# Designing a helical minibinder for an ArsR family regulator

The binding site on this ArsR family transcriptional regulator from Prevotellaceae posed a problem of mixed chemistry. Aliphatic and aromatic side chains lay among amides and charged groups, so a binder had to cover nonpolar surface without leaving polar atoms cut off from both water and a partner.

Target sequence: MEDKDFNRIKVVLVEHKGLDDKKCEALLLDSLKDHGSLTKPEIVRLLWDVLPDQLDDKQKEYKINNLLRKLRKEGKISNTTIAGNKSTWALVNG

Starting binder, 66 residues in two helices: SRAMLRAMLAQSKKDRARSSAIMAEQKRRRKEAGGDNDEADRLWNEAMPVFVEAKILIKAAEEILQ

Modelled complex:
């Protein structure tokens, strides 16, 4: 059933597959644990190069915002945007 | 086979078009809501993985078929 061309496509998919949401979340949570808090630009810098190349810049930005909202809704992180328009994110209870 | 590869390519183009339209709708909903929007997030979560996979498959298949 499978041939050489189909197997080449599987290899390309495997090479790009490491960019799932759980890995991005783990990277962010680990970095927050190590640094105490991160600003939004620091989170963008942390995650940008591990996001899928298929997304344009605005889609990457939305992906990062979506991950942050998900983790906040799950109670794992919180933000402090009271100090002007800068957002700073930290682990809940940490 | 080339026939299977062409069928995968055609399906992936359909998946890209549909997922792209869903992601455009989530952007529209966020703009109208002026920010966070739970339905927009749901649409994004459903569509974005399909969009990315489709683009990967399209590029790979087109490179093989050229």
């Amino acid at each position: 059933m499978e041939d050489k061309d189909f197997n080449r496509i599987k290899v390309v998919l495997v090479e790009h597959k490491g960019l799932d949401d759980k890995k991005c979340e783990a990277l962010l949570l680990d970095s927050l644990k190590d640094h105490g808090s991160l600003t939004k630009p620091e989170i963008v810098r942390l995650l940008w190069d591990v996001l899928p190349d298929q997304l344009d810049d605005k889609q990457k930005e939305y992906k990062i915002n979506n991950l942050l909202r998900k983790l906040r809704k799950e109670g794992k992180i919180s933000n402090t945007t009271i100090a002007g328009n800068k957002s700073t994110w930290a682990l809940v209870n940490g | 086979s080339r026939a299977m590869l062409r069928a995968m390519l055609a399906q992936s183009k359909k998946d890209r078009a549909r997922s792209s339209a869903i992601m455009a709708e989530q952007k529209r909903r966020r703009k109208e809501a002026g920010g966070d929007n739970d339905e927009a997030d749901r649409l994004w979560n459903e569509a974005m993985p399909v969009f990315v996979e489709a683009k990967i498959l399209i590029k790979a298949a087109e490179e093989i078929l050229q």

All structures here were modeled, so every effect on binding is a prediction rather than a measurement. Each variant was compared with the parent sequence, meaning the best design up to that point, and all mutations were in the binder.

## Variant 1: L5->Q

Predicted affinity for the L5->Q variant went down sharply. In helix 1, L5 had only grazed target D5 and I9, yet with glutamine the binder could not be placed reliably. Such light contacts did not explain so large a loss. The parent sequence was kept.

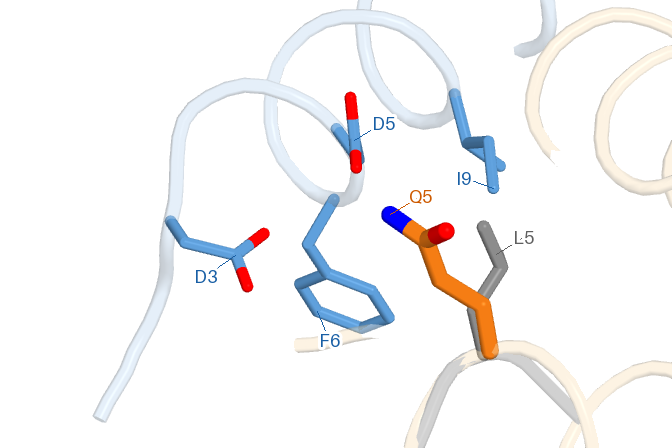
L5->Q overlaid on the parent pose, with the old side chain in gray, the new one in orange, and target D3, D5, F6 and I9 in blue. Each close-up shows one of several predicted models, with close polar atoms joined by dashes; the text goes by what most predictions agree on, which may be fewer bonds.

## Variant 2: I56->Y

With I56->Y applied, binding was expected to weaken. I56, in helix 2, had nestled against target V12, L13, H16 and Q54, whereas the variant had no dependable binding mode. The larger, more polar tyrosine probably fitted this patch poorly, and isoleucine stayed.

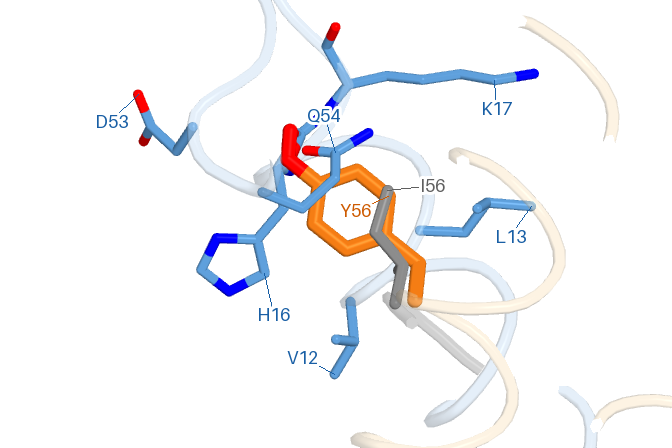
I56->Y with target V12, L13, H16, K17, D53 and Q54.

## Variant 3: K27->M/A61->V

The K27->M/A61->V change greatly helped predicted binding. Neither original residue had touched the target consistently. Now M27 in helix 1 lay against target K58 and Y62, while V61 in helix 2 brushed target I9. Elsewhere, binder R30 gained contact with target R69, binder D36 moved its salt bridge from target R69 to K73, and binder M48 left target K63.

Methionine plausibly covered the tyrosine ring without bringing a positive charge toward target K58, although its effect was not separated from that of valine. Both mutations entered the parent sequence.

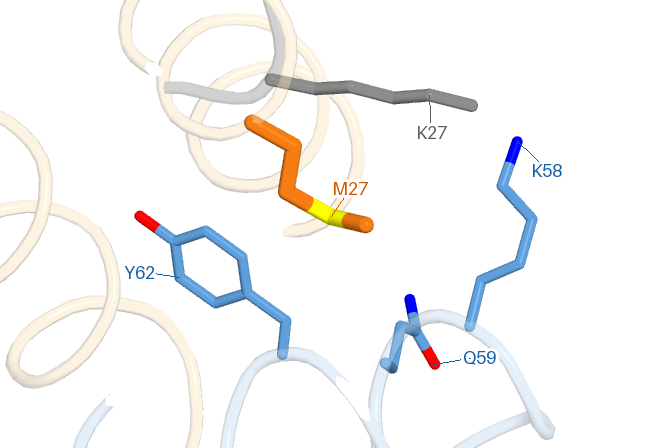
K27->M with target K58, Q59 and Y62.

## Variant 4: W44->D/V52->N

Predicted affinity for W44->D/V52->N fell steeply. Along helix 2, W44 had covered target Q59, Y62 and K63, and V52 had fitted against target P52, Q54 and L55. No convincing complex emerged with the polar replacements, probably because nonpolar packing was lost at one or both sites. Neither was retained.

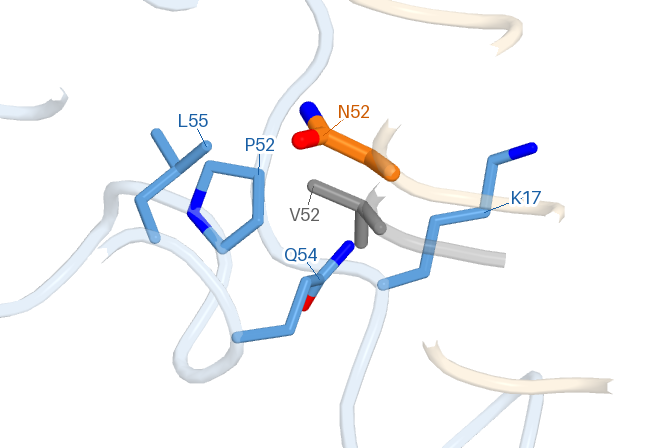
V52->N with target K17, P52, Q54 and L55.

## Variant 5: D41->K/K55->A

When D41->K/K55->A was applied, modeled binding weakened greatly. In helix 2, D41 had hydrogen-bonded to target Y62, touched N66 and formed a salt bridge with R69. Binder K55 had lain along target Q54 and hydrogen-bonded to its backbone.

The variant had no reliable placement and was dropped. Lysine at position 41 may have repelled target R69, and alanine at 55 had no side-chain donor; either could have contributed.

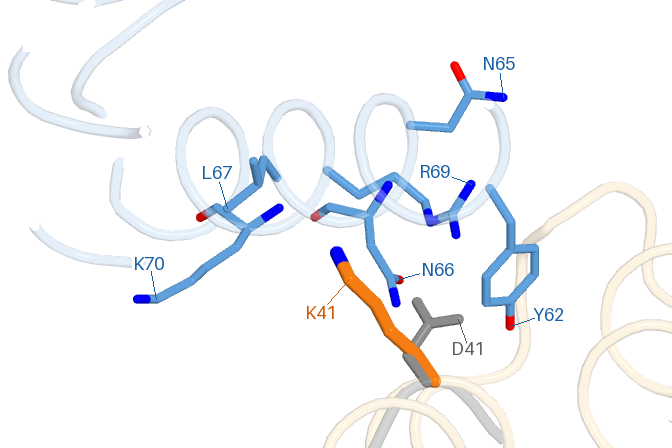
D41->K overlaid on the parent pose, with target Y62, N65, N66, L67, R69 and K70.

## Variant 6: S1->M

The S1->M change was neutral for predicted binding. At the binder's N terminus, serine and methionine alike only skimmed target M1 and E2, so the longer side chain apparently found little to cover. Serine remained.

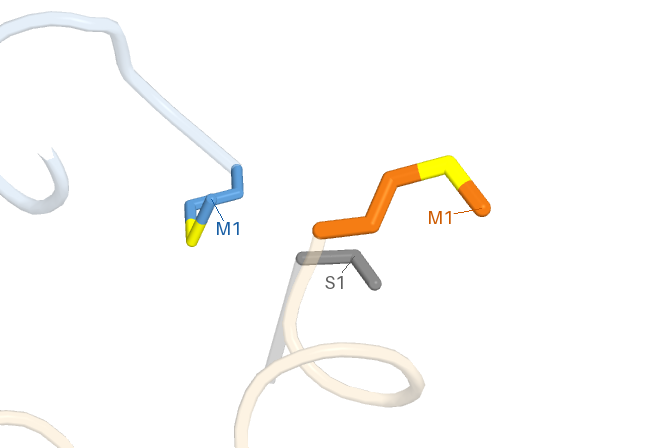
S1->M with target M1.

## Variant 7: M23->R/L57->K

Predicted affinity for M23->R/L57->K dropped far below that of the parent sequence. M23 in helix 1 had rested on target Q59, and L57 in helix 2 on target L13. With both charged, the binder's position became uncertain. The cost of stripping water from either new charge was a plausible cause, and the pair was discarded.

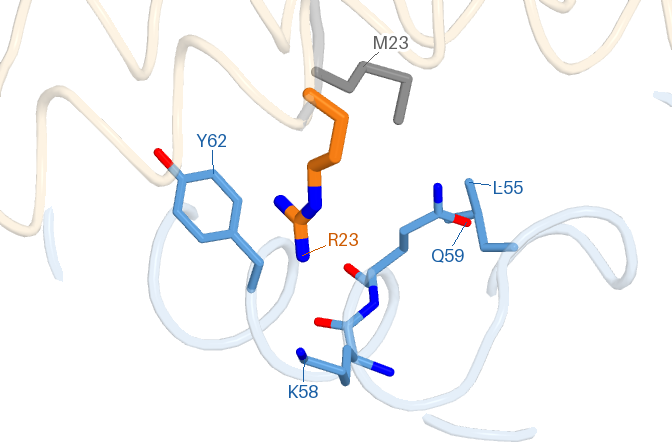
M23->R overlaid on the parent pose, with target L55, K58, Q59 and Y62.

## Variant 8: S1->W/M27->E

With S1->W/M27->E, binding was expected to be much weaker. W1 leaned on target E2, which serine had scarcely reached. E27 kept methionine's contacts with target K58 and Y62 and added a salt bridge to K58. However, binder K31 now approached that same positive charge, and binder M8 and R30 lost their packing against target I9 and R69, respectively. Binder D36 shifted its packing from target K73 to R69, regaining a salt bridge there.

A carboxylate may have suited the aromatic surface poorly, but tryptophan could also have been responsible. The parent sequence stood.

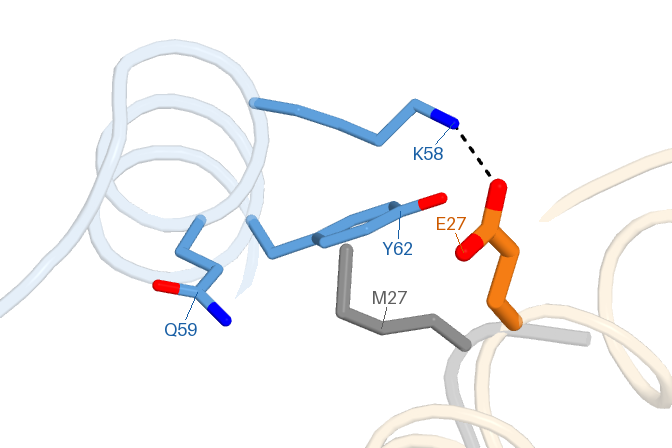
M27->E with target K58, Q59 and Y62.

## Variant 9: R28->K

The R28->K change made little difference to computed binding. This helix 1 position kept its charge and had no lasting target contact with either residue. A new salt bridge between binder D36 and target R72 brought no evident benefit, and arginine was kept.

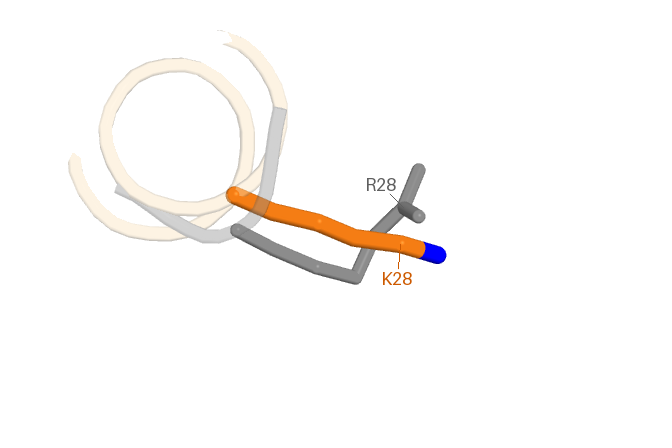
R28->K, with no target residue near enough to be drawn.

## Variant 10: L5->S/E63->F

Predicted affinity for L5->S/E63->F declined severely. In the parent sequence, L5 had contacted target M1, while E63 in helix 2 had just reached target R8. The variant lacked a well-defined binding mode and was set aside. The result echoed L5->Q, suggesting a need for nonpolar bulk at position 5, though phenylalanine may have added to the loss.

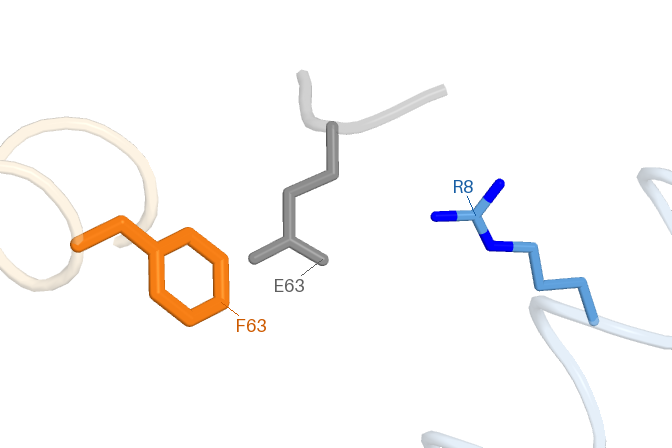
E63->F overlaid on the parent pose, with target R8.

## Variant 11: A40->L/L57->V

When A40->L/L57->V was applied, modeled binding persisted almost unchanged. In helix 2, position 40 stayed at the fringe of target Y62, and V57 preserved leucine's contact with target L13. Binder D36 lost its salt bridge to target K73. A smaller aliphatic residue thus seemed adequate at 57, but neither mutation was adopted.

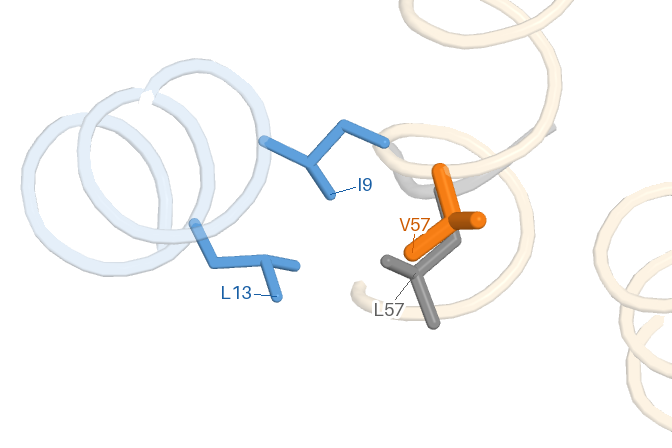
L57->V with target I9 and L13.

## Variant 12: R30->Q

The R30->Q change helped predicted binding. In helix 1, R30 had lain against target Y62 and R69, placing two positive charges close together. Glutamine kept both contacts, so the gain probably came from relieving repulsion. Binder D41 also gained a backbone hydrogen bond with target N66, while binder D36 stopped packing against target K73. Q30 joined the parent sequence.

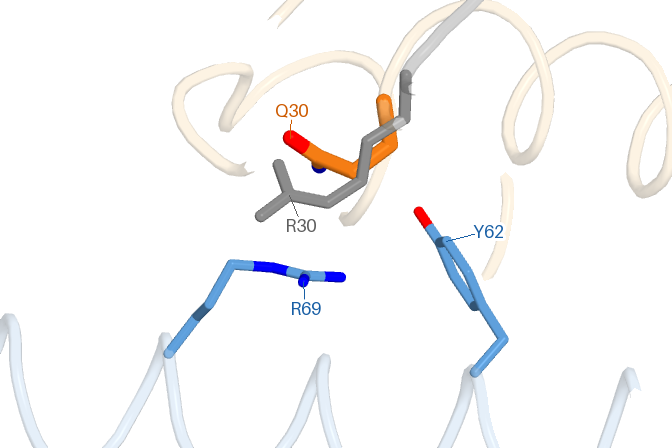
R30->Q with target Y62 and R69.

## Variant 13: D38->E

Predicted affinity for the D38->E variant stayed about the same. Early in helix 2, either acid touched target K73 and formed a salt bridge with it, the flexible lysine presumably accommodating the extra methylene. Aspartate was retained.

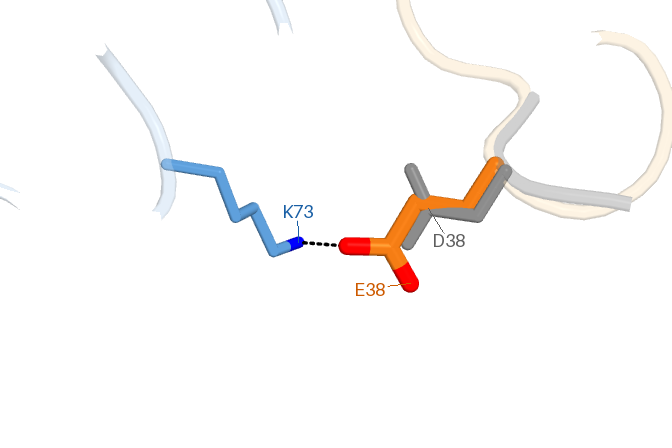
D38->E with target K73.

## Variant 14: Q26->M

With Q26->M applied, binding was expected to hold steady. Both side chains at this helix 1 position made only glancing contact with target Y62, so the added hydrophobicity apparently went unused. The parent sequence was unchanged.

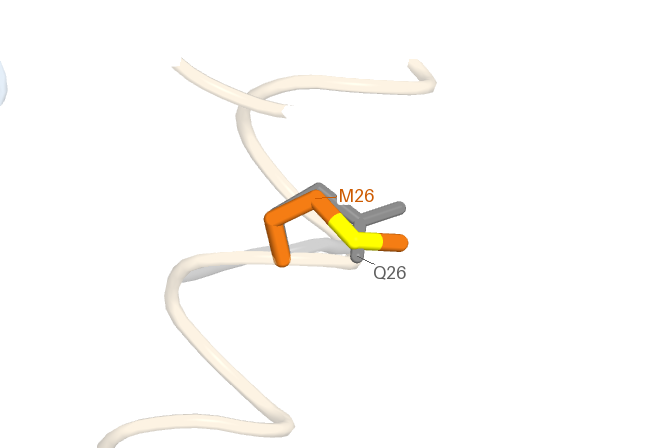
Q26->M, with no target residue close enough to be shown.

## Variant 15: N45->D/K59->E

The N45->D/K59->E change was neutral for modeled binding. In helix 2, N45 had hydrogen-bonded to target K63 and N66. D45 kept the bond to N66 and formed a salt bridge with K63, but sat near target D21, so attraction and repulsion may have canceled. Position 59 made no sustained contact in either form, while binder E63 gained a salt bridge to target R8. Neither mutation was carried forward.

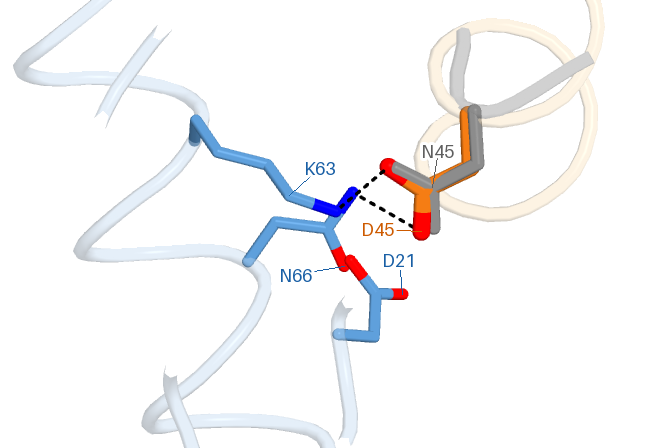
N45->D with target D21, K63 and N66.

## Variant 16: K31->A/I64->L

Predicted affinity for K31->A/I64->L went down greatly. K31 in helix 1 had no regular target partner, whereas I64, late in helix 2, had sat against target D5, R8 and I9. The variant could not be positioned with confidence and was rejected. Isoleucine's branching may have mattered to the fit, but an indirect role for K31 was not excluded.

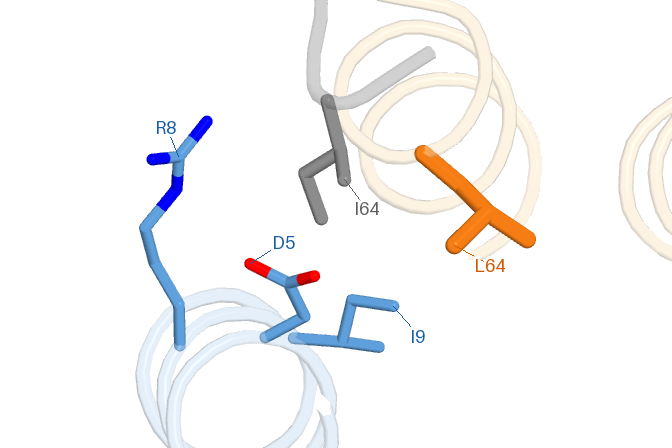
I64->L overlaid on the parent pose, with target D5, R8 and I9.

## Variant 17: D38->F/F51->D

When D38->F/F51->D was applied, computed binding remained much the same. In helix 2, F38 gave up the salt bridge to target K73 but lay against both R69 and K73. D51 lost phenylalanine's contacts with target L55 and Q59. Binder M23 also left target Q59, while binder D36 gained packing with target R69 and a salt bridge to R72. Gains may have offset losses, or neither position mattered much. The parent sequence was kept.

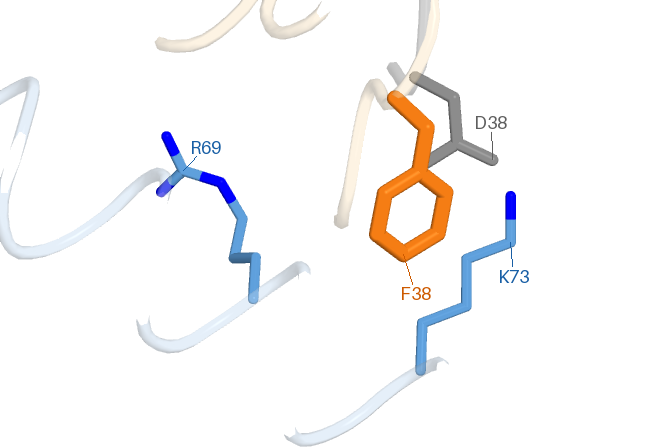
D38->F with target R69 and K73.

## What the target wants from a binder

The best design was variant 12, which carried K27->M/R30->Q/A61->V. Its interface was modeled with confidence, and its predicted binding was far better than that of the starting binder.

Final sequence: SRAMLRAMLAQSKKDRARSSAIMAEQMRRQKEAGGDNDEADRLWNEAMPVFVEAKILIKAVEEILQ

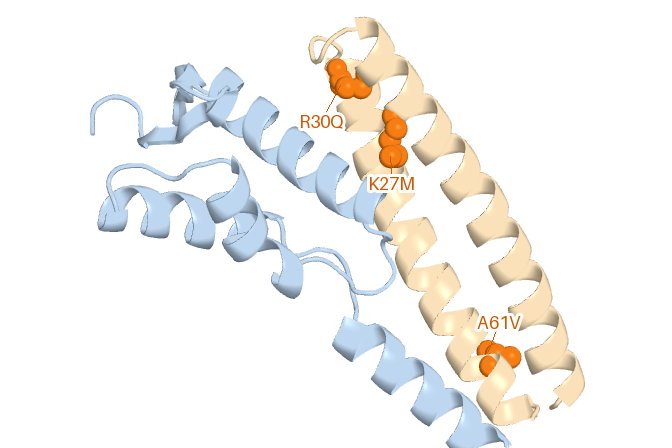
The final complex, with the target in pale blue, the binder in pale orange, and the side chains that differ from the start as orange spheres.

The predictions favored aliphatic side chains along the target's first helix: binder I56 against target V12 and H16, leucine or valine at 57 against target L13, and I64 against target I9, with leucine retained at binder position 5. Around target Y62 they favored the large aromatic W44, methionine at 27 (introduced together with V61) and neutral glutamine at 30. Binder M23 and V52 extended the packing to target Q59 and L55, respectively.

The favored polar contacts were an acid at binder position 41 facing target R69, lysine at 55 reaching the backbone of target Q54, and a hydrogen-bonding residue at 45. Many of these preferences rested on paired mutations, leaving individual contributions uncertain.

The predictions argued against tyrosine at 56, polar residues at 5, positive charge near target R69, and most polar or charged replacements of nonpolar packing residues. Extra salt bridges did not reliably improve predicted binding, whereas the gains accompanied added nonpolar contact and the removal of a like-charge pairing.